Designing a nanobody against a glutaredoxin domain-containing protein

The site on this glutaredoxin domain-containing protein poses a problem of mixed chemistry. Two tryptophans, a cysteine and a proline form a largely nonpolar patch where a loop meets a helix, while the loops nearby present charged side chains and polar backbone. A binder has to cover the rings without cutting polar groups off from both water and a partner.

Target sequence: MKVKVYSTEWCPWCTKVKEWLKENKVKFEEKNVGEDQKAAIEMIEKTGQRGVPVTIYTDKKGKENVIIGYNVAELEKIKG

Starting nanobody (VHH) sequence: EVQLVESGGGLVQAGDSLRLSCTASGRTIDDYVMAWFRQAPGKEREFVSVIQALGGRTDYADSVRGRFSISADSAKNTVYLQMNSLKPEDTAVYYCAVVDSRYVGNVRTAGAYDHWGQGTQVTVSS

The two are predicted to dock like this:
């Protein structure tokens, strides 16, 4: 399972996504798009999203899935 | 669209305090990163302080850290800048500015912000 979160420190919903992942014991890589222009471009190119948070996870079948915003129903899918 | 109105500026003596207000209409301040910038005559606009109202995160320019305090009152849709121990060097027009928290870049740069108030003059005499 590979999980990546595009975030900034100035977005409270990014904080909520990261808190949810930690509470649910999901390991993730964080990409700070406010500090790292390459990360911002990567997010836009991979997902079409200009805003954070954006979560990408690779499921058991090897498919990348995109979760836009703080969405617990979609985040729950990471666990299964 | 959001509208911003600053108030609270004035003429004071060195060592005095002032509190600036920035009231937003159109959208809740909880959605924004909100900052104060200032511009003295002949100088570029410089970062003063920033807050994200919902999360409570704040930051300050080194020149004002420990003297200025930024806060938010979401019920009044207003951000405050409490300015203590004012110095003549603090003399400037003070502007508030906002950007949606989802799209924020470098919070210390004026280019990060989409909407600006008209400004309020602060003059500190020696």
């Amino acid at each position: 399972m590979k999980v990546k979160v595009y975030s900034t420190e100035w977005c409270p919903w990014c904080t909520k996504v990261k808190e949810w992942l930690k509470e649910n014991k999901v390991k993730f890589e964080e990409k700070n798009v406010g500090e790292d222009q390459k990360a911002a471009i990567e997010m836009i190119e991979k997902t079409g999203q200009r805003g954070v948070p954006v979560t990408i996870y690779t499921d058991k079948k090897g498919k990348e899935n995109v979760i836009i915003g703080y969405n617990v129903a979609e985040l729950e899918k990471i666990k299964g | 669209e959001v509208q911003l109105v600053e108030s609270g500026g004035g003429l004071v003596q060195a060592g005095d305090s002032l509190r600036l207000s920035c009231t937003a209409s159109g959208r809740t301040i909880d959605d924004y990163v909100m900052a104060w910038f200032r511009q003295a005559p002949g100088k570029e606009r410089e970062f003063v302080s920033v807050i994200q109202a919902l999360g409570g995160r704040t930051d300050y320019a080194d020149s004002v850290r420990g003297r200025f305090s930024i806060s938010a009152d979401s019920a009044k849709n207003t951000v405050y800048l409490q300015m203590n121990s004012l110095k003549p060097e603090d003399t400037a027009v003070y502007y508030c500015a906002v950007v949606d928290s989802r799209y924020v870049g470098n919070v210390r740069t004026a280019g990060a912000y989409d909407h600006w108030g008209q400004g309020t003059q602060v003059t500190v005499s020696s």

Every structure and outcome here reflects how a computational model sees the interface, and none comes from an experiment. Residues are numbered sequentially along each chain, not by an antibody scheme. All substitutions are in the binder, and each design is made from and compared with the reference, meaning the best design so far.

1. What does Y103G in CDR3 do to the starting design? The predicted effect is strongly negative. Binder Y103 lies against the target loop at R50 and G51, and with glycine there the nanobody has no reliably modelled bound position. Losing the ring probably removes a useful flat surface, and glycine may also loosen CDR3. The starting design remains the reference.

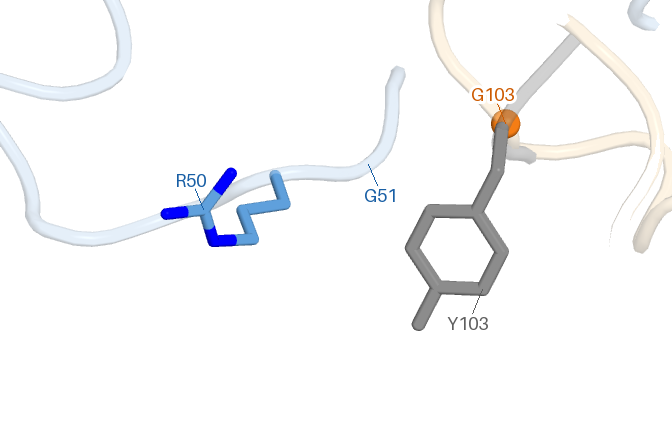
Y103G beside target R50 and G51, with the old side chain in gray, the new one in orange and target residues in blue. These views use one predicted model apiece and draw its polar contacts as dashes; a bond that most other predictions lack is treated as absent in the text.

2. How does the binder fare with I51M in CDR2 together with Y103M? It is predicted to bind much more weakly, and neither substitution is kept. In the reference, binder I51 only grazes target W10, while Y103 rests on target R50 and G51. The new design cannot be placed with confidence. Flexible methionine may be a poor stand-in for a ring, but the blame cannot be divided between the substitutions.

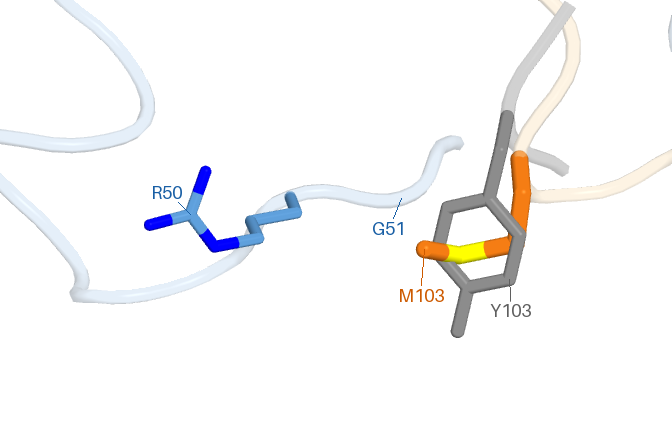
Y103M with target R50 and G51.

3. What happens with I51A alone? This substitution is predicted to impair binding, so isoleucine stays. Old and new side chains alike make only glancing contact with target W10, so the contacts do not explain the result. One possibility is that I51 supports CDR2 from within the nanobody, where alanine would leave a gap.

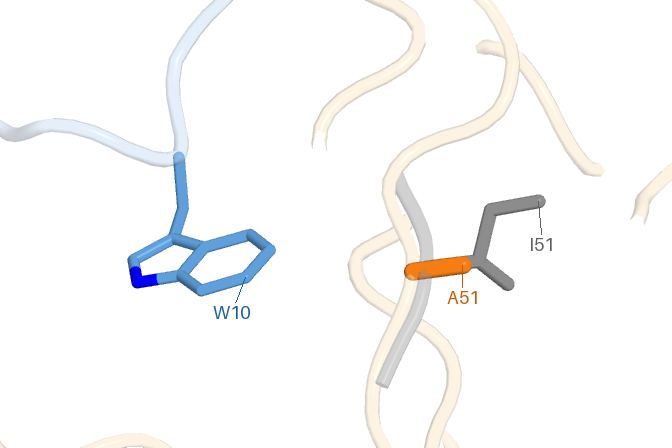
I51A with target W10.

4. What follows from Q52R, which adds a positive charge to CDR2? The predicted effect is negative, and the reference stands. Binder Q52 nestles against target W10 and P12, whereas the arginine design yields no dependable bound structure. A longer, charged side chain may be hard to accommodate beside these nonpolar rings.

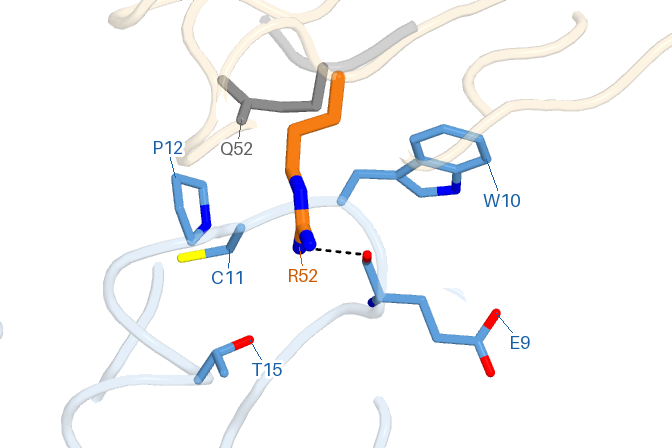
Q52R with target E9, W10, C11, P12 and T15.

5. How does Q52N, which keeps the amide on a shorter side chain, compare with the reference? It is predicted to be damaging and is dropped. The model is unsure where this binder sits, leaving no new contacts to compare with those of glutamine on target W10 and P12. Reach may matter here, since asparagine differs by just a methylene group.

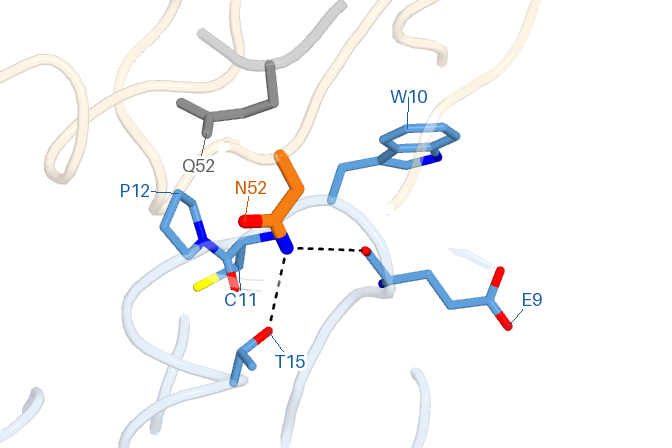
Q52N with target E9, W10, C11, P12 and T15.

6. What comes of exchanging one aromatic residue for another with Y103W? The design is predicted to bind more weakly, so tyrosine is retained. Its fit against target R50 and G51 gives way to an uncertain binding arrangement. The penalty is smaller than with glycine, suggesting that a ring has some value but that the bulkier indole suits this loop less well.

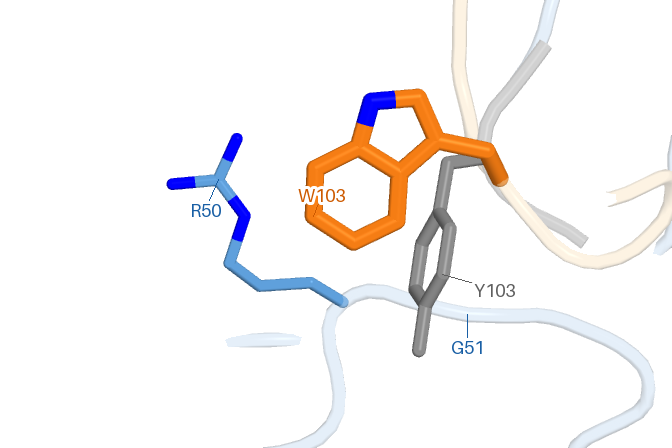
Y103W with target R50 and G51.

7. What is the effect of G105T in CDR3? It is predicted to improve binding, and this design becomes the reference. Binder G105 brushes target G34, while threonine has no consistent contact with the target, so direct contacts do not account for the gain. Threonine restricts the backbone more than glycine does and may help CDR3 hold a suitable shape.

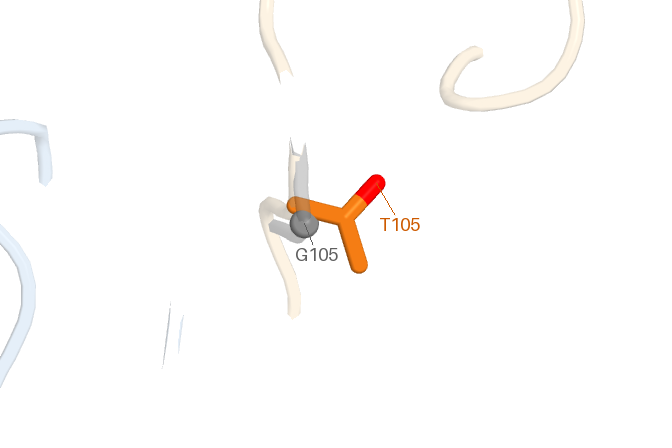
G105T, with no target residue near enough to be drawn.

8. With T105 in place, how does the neighboring substitution V104Q fare? The predicted effect is negative, and valine stays. Glutamine still leans on target W10 as valine does, but binder V33 in CDR1 loses its contact with that ring. A longer, polar side chain may disturb the nonpolar enclosure around the tryptophan.

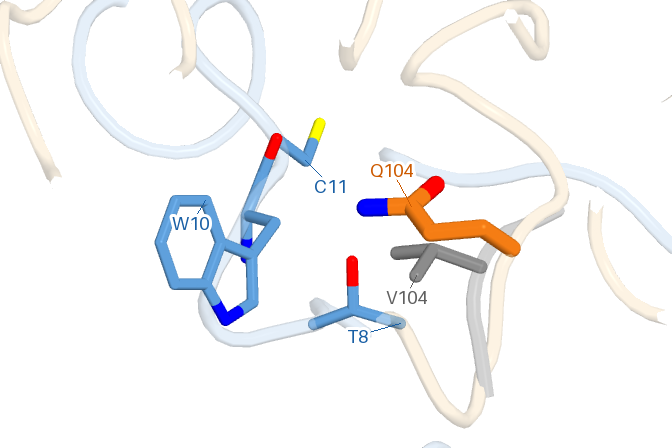
V104Q with target T8, W10 and C11.

9. What happens when D59M removes a negative charge from CDR2? The substitution is predicted to be tolerated, with no clear gain, and the reference keeps aspartate. Either side chain lies against target W10, but with methionine the salt bridge from binder R57 to target E9 disappears. A more hydrophobic contact may offset that loss, or the salt bridge may contribute little.

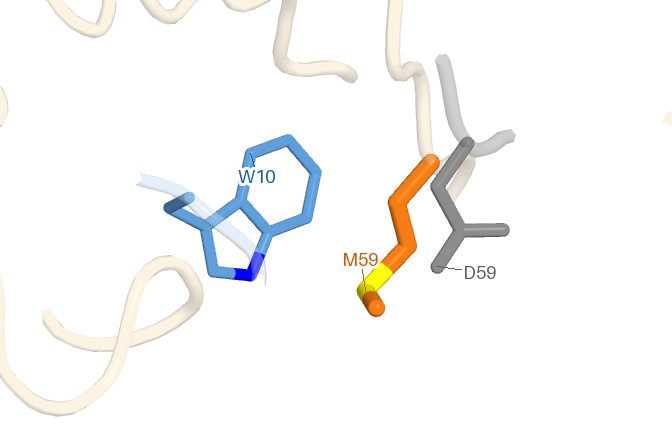
D59M with target W10.

10. What results from making CDR2 more hydrophobic with Q52F and D59L? The pair is predicted to impair binding severely and is discarded. In the reference, Q52 meets target W10 and P12, and D59 also touches W10; the new design has no trustworthy placement. Trouble at binder position 52 would agree with the arginine and asparagine results, although leucine may share the responsibility.

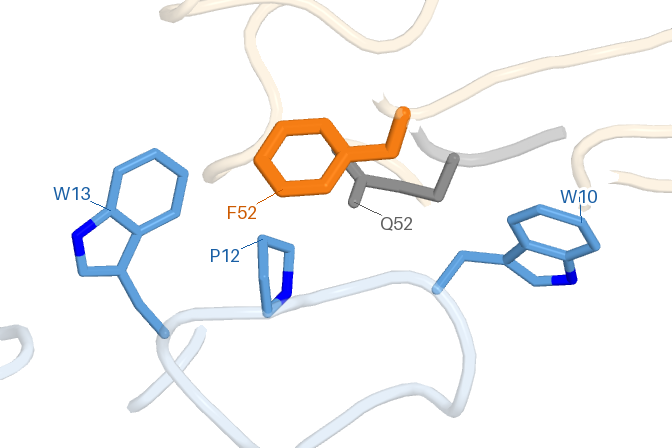
Q52F with target W10, P12 and W13.

11. Does L54I, a swap between isomers in CDR2, make a difference? Yes, the design is predicted to bind far more weakly, and leucine remains. In the current reference, L54 spans target P12 and W13, but isoleucine reaches only P12. Branching closer to the backbone probably spoils the fit. Binder Q52 gains a hydrogen bond to the backbone of target W10, which evidently does not compensate.

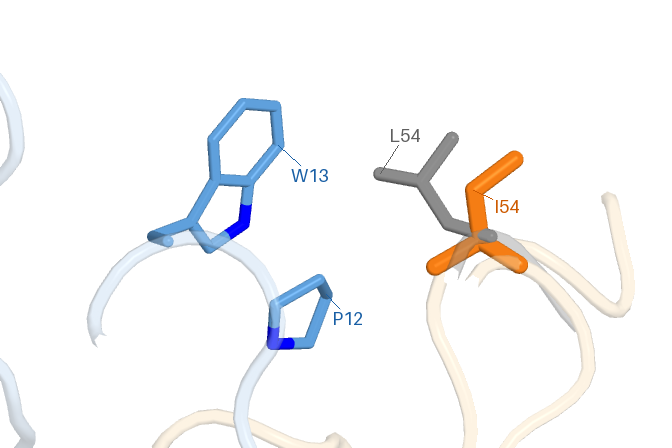
L54I with target P12 and W13.

12. How do S101F and A112S, both in CDR3, affect the design? Together they are predicted to be advantageous, and they join T105 in the new reference. Binder S101 only skims target T8, W10, C11 and P12, whereas phenylalanine settles against C11, P12 and W13. Target W13 also gains contact with binder R102 and loses it with binder L54. Position 112 has no lasting target contact before or after. The new ring covering the nonpolar patch is the likelier source of the gain, though this design alone cannot separate the substitutions.

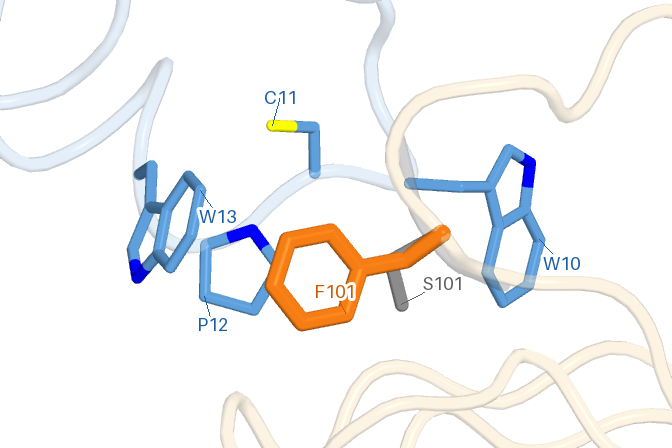
S101F with target W10, C11, P12 and W13.

13. What about T28S in CDR1 combined with the charge reversal R102E in CDR3? The predicted effect is negative, so neither is carried forward. Position 28 does not engage the target consistently in either form. Glutamate preserves arginine's contact with target W13 and its backbone-to-backbone hydrogen bond with target V52, leaving the decline unexplained by contacts. An anion may be a poorer neighbor for the indole, but a contribution from T28S cannot be excluded.

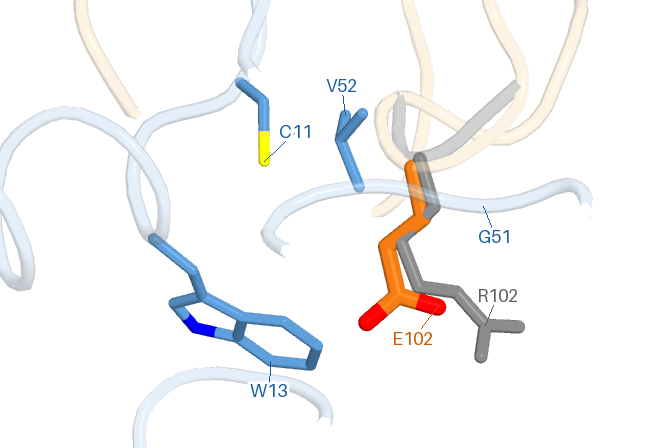
R102E with target C11, W13, G51 and V52.

14. How does Q52N fare now that the reference carries F101, T105 and S112? It is again predicted to impair binding, and glutamine stays. This time the contacts can be read: asparagine remains against target W10 and hydrogen-bonds to its backbone, but lacks glutamine's contact with target P12. That supports the idea that this position needs enough length to reach both rings.

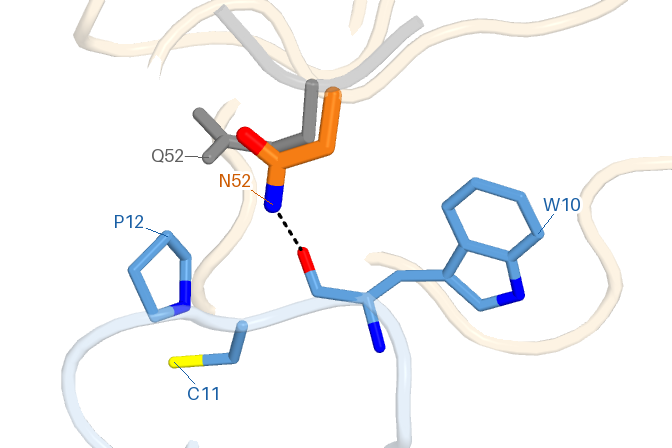
Q52N with target W10, C11 and P12.

15. What do L54M and Y103K do together? This design is predicted to bind more weakly and is set aside. Methionine keeps leucine's contact with target P12 and extends to W13, while lysine fails to maintain tyrosine's hold on target R50 and G51. Loss of the tyrosine is a plausible cause, perhaps compounded by repulsion between lysine and target R50. The effect of L54M alone remains unknown.

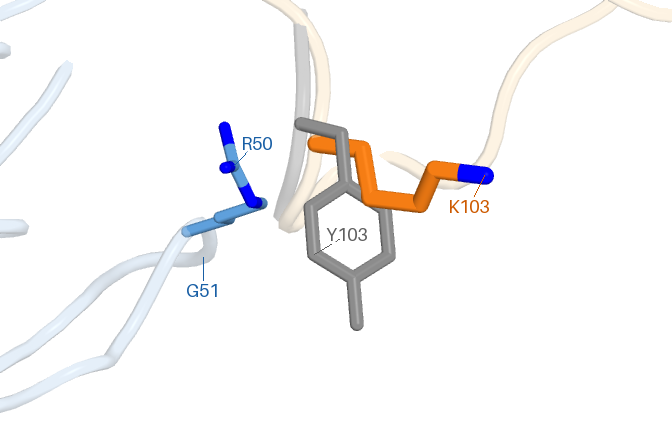
Y103K with target R50 and G51.

16. How does CDR3 respond to R102L with T105H? The combination is predicted to be highly damaging, leaving the reference unchanged. Leucine retains the contact with target W13 and the main-chain hydrogen bond to target V52. Histidine grazes target G34, as threonine does in this reference. Such similar contacts offer no explanation. Both designs that replace R102 lose a positive charge and fare worse, but each carries another substitution, so a role for that charge is tentative.

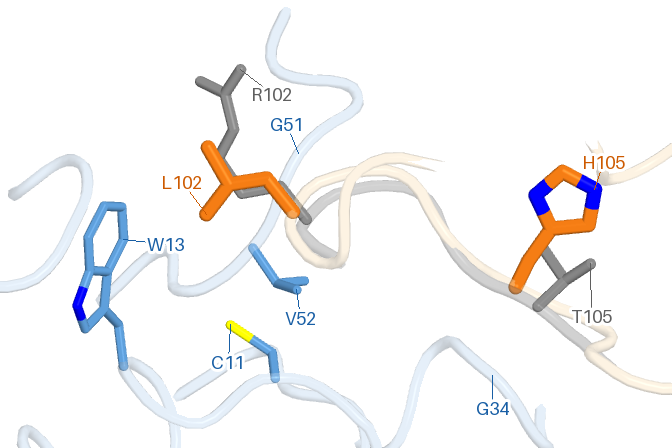
R102L and T105H with target C11, W13, G34, G51 and V52.

17. What happens when G55K puts a long side chain into CDR2? The predicted effect is neutral, and the substitution is not adopted. Glycine has only marginal contact with target P12. Lysine lies along that proline and forms hydrogen bonds to target T15 and the backbone of target E9. The cost of ordering and partly desolvating a flexible, charged side chain may cancel what these contacts provide.

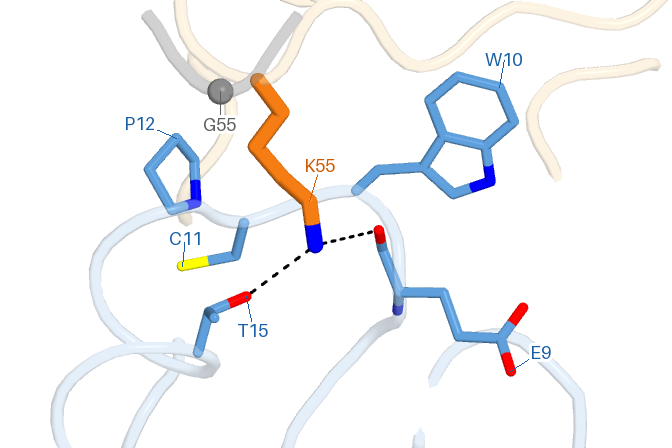
G55K with target E9, W10, C11, P12 and T15.

18. What does the extra methylene of V50I do in CDR2? It is predicted to impair binding, so the reference keeps valine. Both side chains sit against target W10, and no change in contacts explains the difference. The space beside the indole may be too snug for the larger residue.

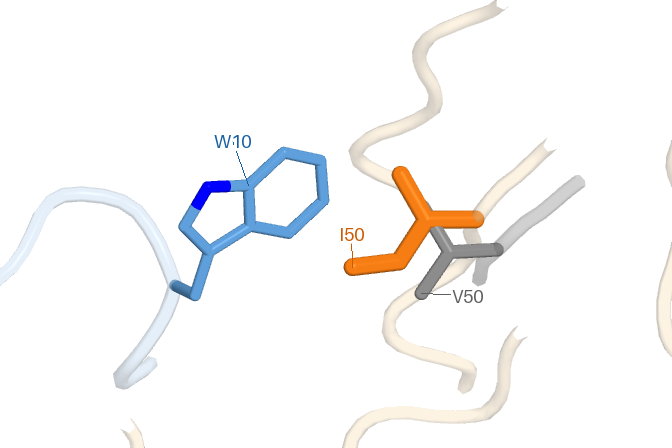
V50I with target W10.

19. How does F101L, which trades an aromatic side chain for an aliphatic one, turn out? The predicted effect is strongly negative, and phenylalanine is kept. F101 covers target C11, P12 and W13, but leucine holds only P12. Binder Q52 also slips off P12 while gaining a hydrogen bond to the backbone of target W10. This single substitution shows that position 101 matters in the model, probably because a broad, flat ring spans a patch that leucine cannot.

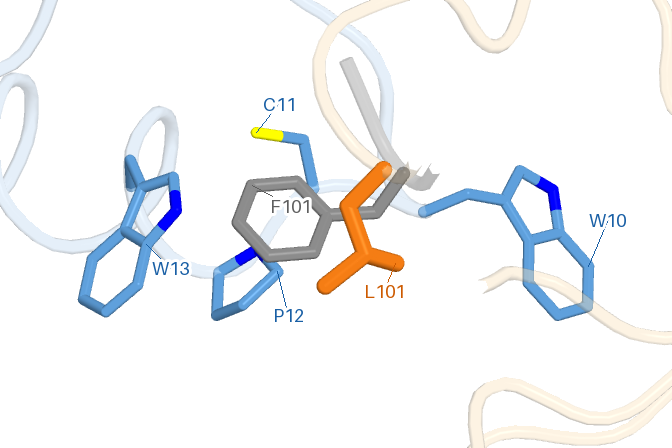
F101L with target W10, C11, P12 and W13.

The best design overall is design 12, which carries S101F, G105T and A112S. It is predicted to bind much more tightly than the starting nanobody, although confidence in its modelled interface is only moderate.

Final sequence: EVQLVESGGGLVQAGDSLRLSCTASGRTIDDYVMAWFRQAPGKEREFVSVIQALGGRTDYADSVRGRFSISADSAKNTVYLQMNSLKPEDTAVYYCAVVDFRYVTNVRTAGSYDHWGQGTQVTVSS

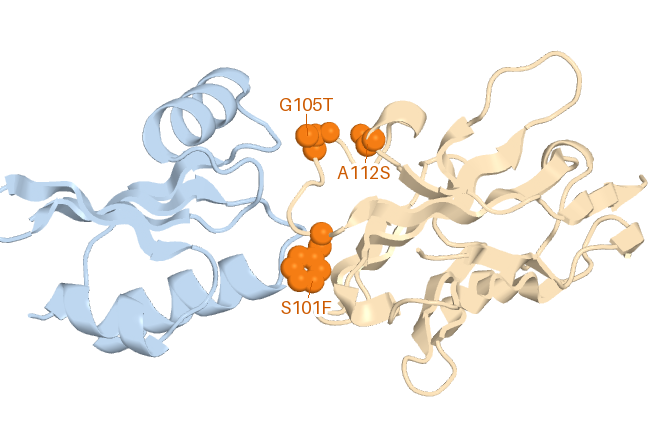
The whole final complex, with the target in pale blue, the binder in pale orange and the side chains that differ from the start as orange spheres.

The predictions favor a binder that fits closely around target W10 and covers the adjoining C11, P12 and W13. Binder V33, V50, Q52, R57, D59 and V107 surround W10. In that region, valine is preferred to isoleucine at binder position 50 and to glutamine at 104, and position 52 favors glutamine, which is neutral and long enough to reach target P12 as well. For the adjoining patch, the predictions favor an aromatic ring at binder position 101 and leucine over isoleucine at 54.

At the neighboring target loop, binder Y103 rests on R50 and G51, and every design that replaces it fares worse. Binder R102 lies against target W13 and pairs its backbone with target V52; arginine is the safer choice, although it is never changed alone. Threonine over glycine at binder position 105 and isoleucine over alanine at 51 are also favored, possibly for supporting loop shape. Binder positions 55 and 59 offer some latitude, accepting lysine and methionine respectively, the latter even without the salt bridge from R57 to target E9.

The predictions argue against removing the binder's rings at 101 and 103, changing side-chain length at 52, or assuming that conservative swaps beside the target's rings are harmless. They also discourage trading close contact with those rings for a hydrogen bond: every design that gains one to the backbone of target W10 loses contact with P12 or W13 and is predicted to bind more weakly.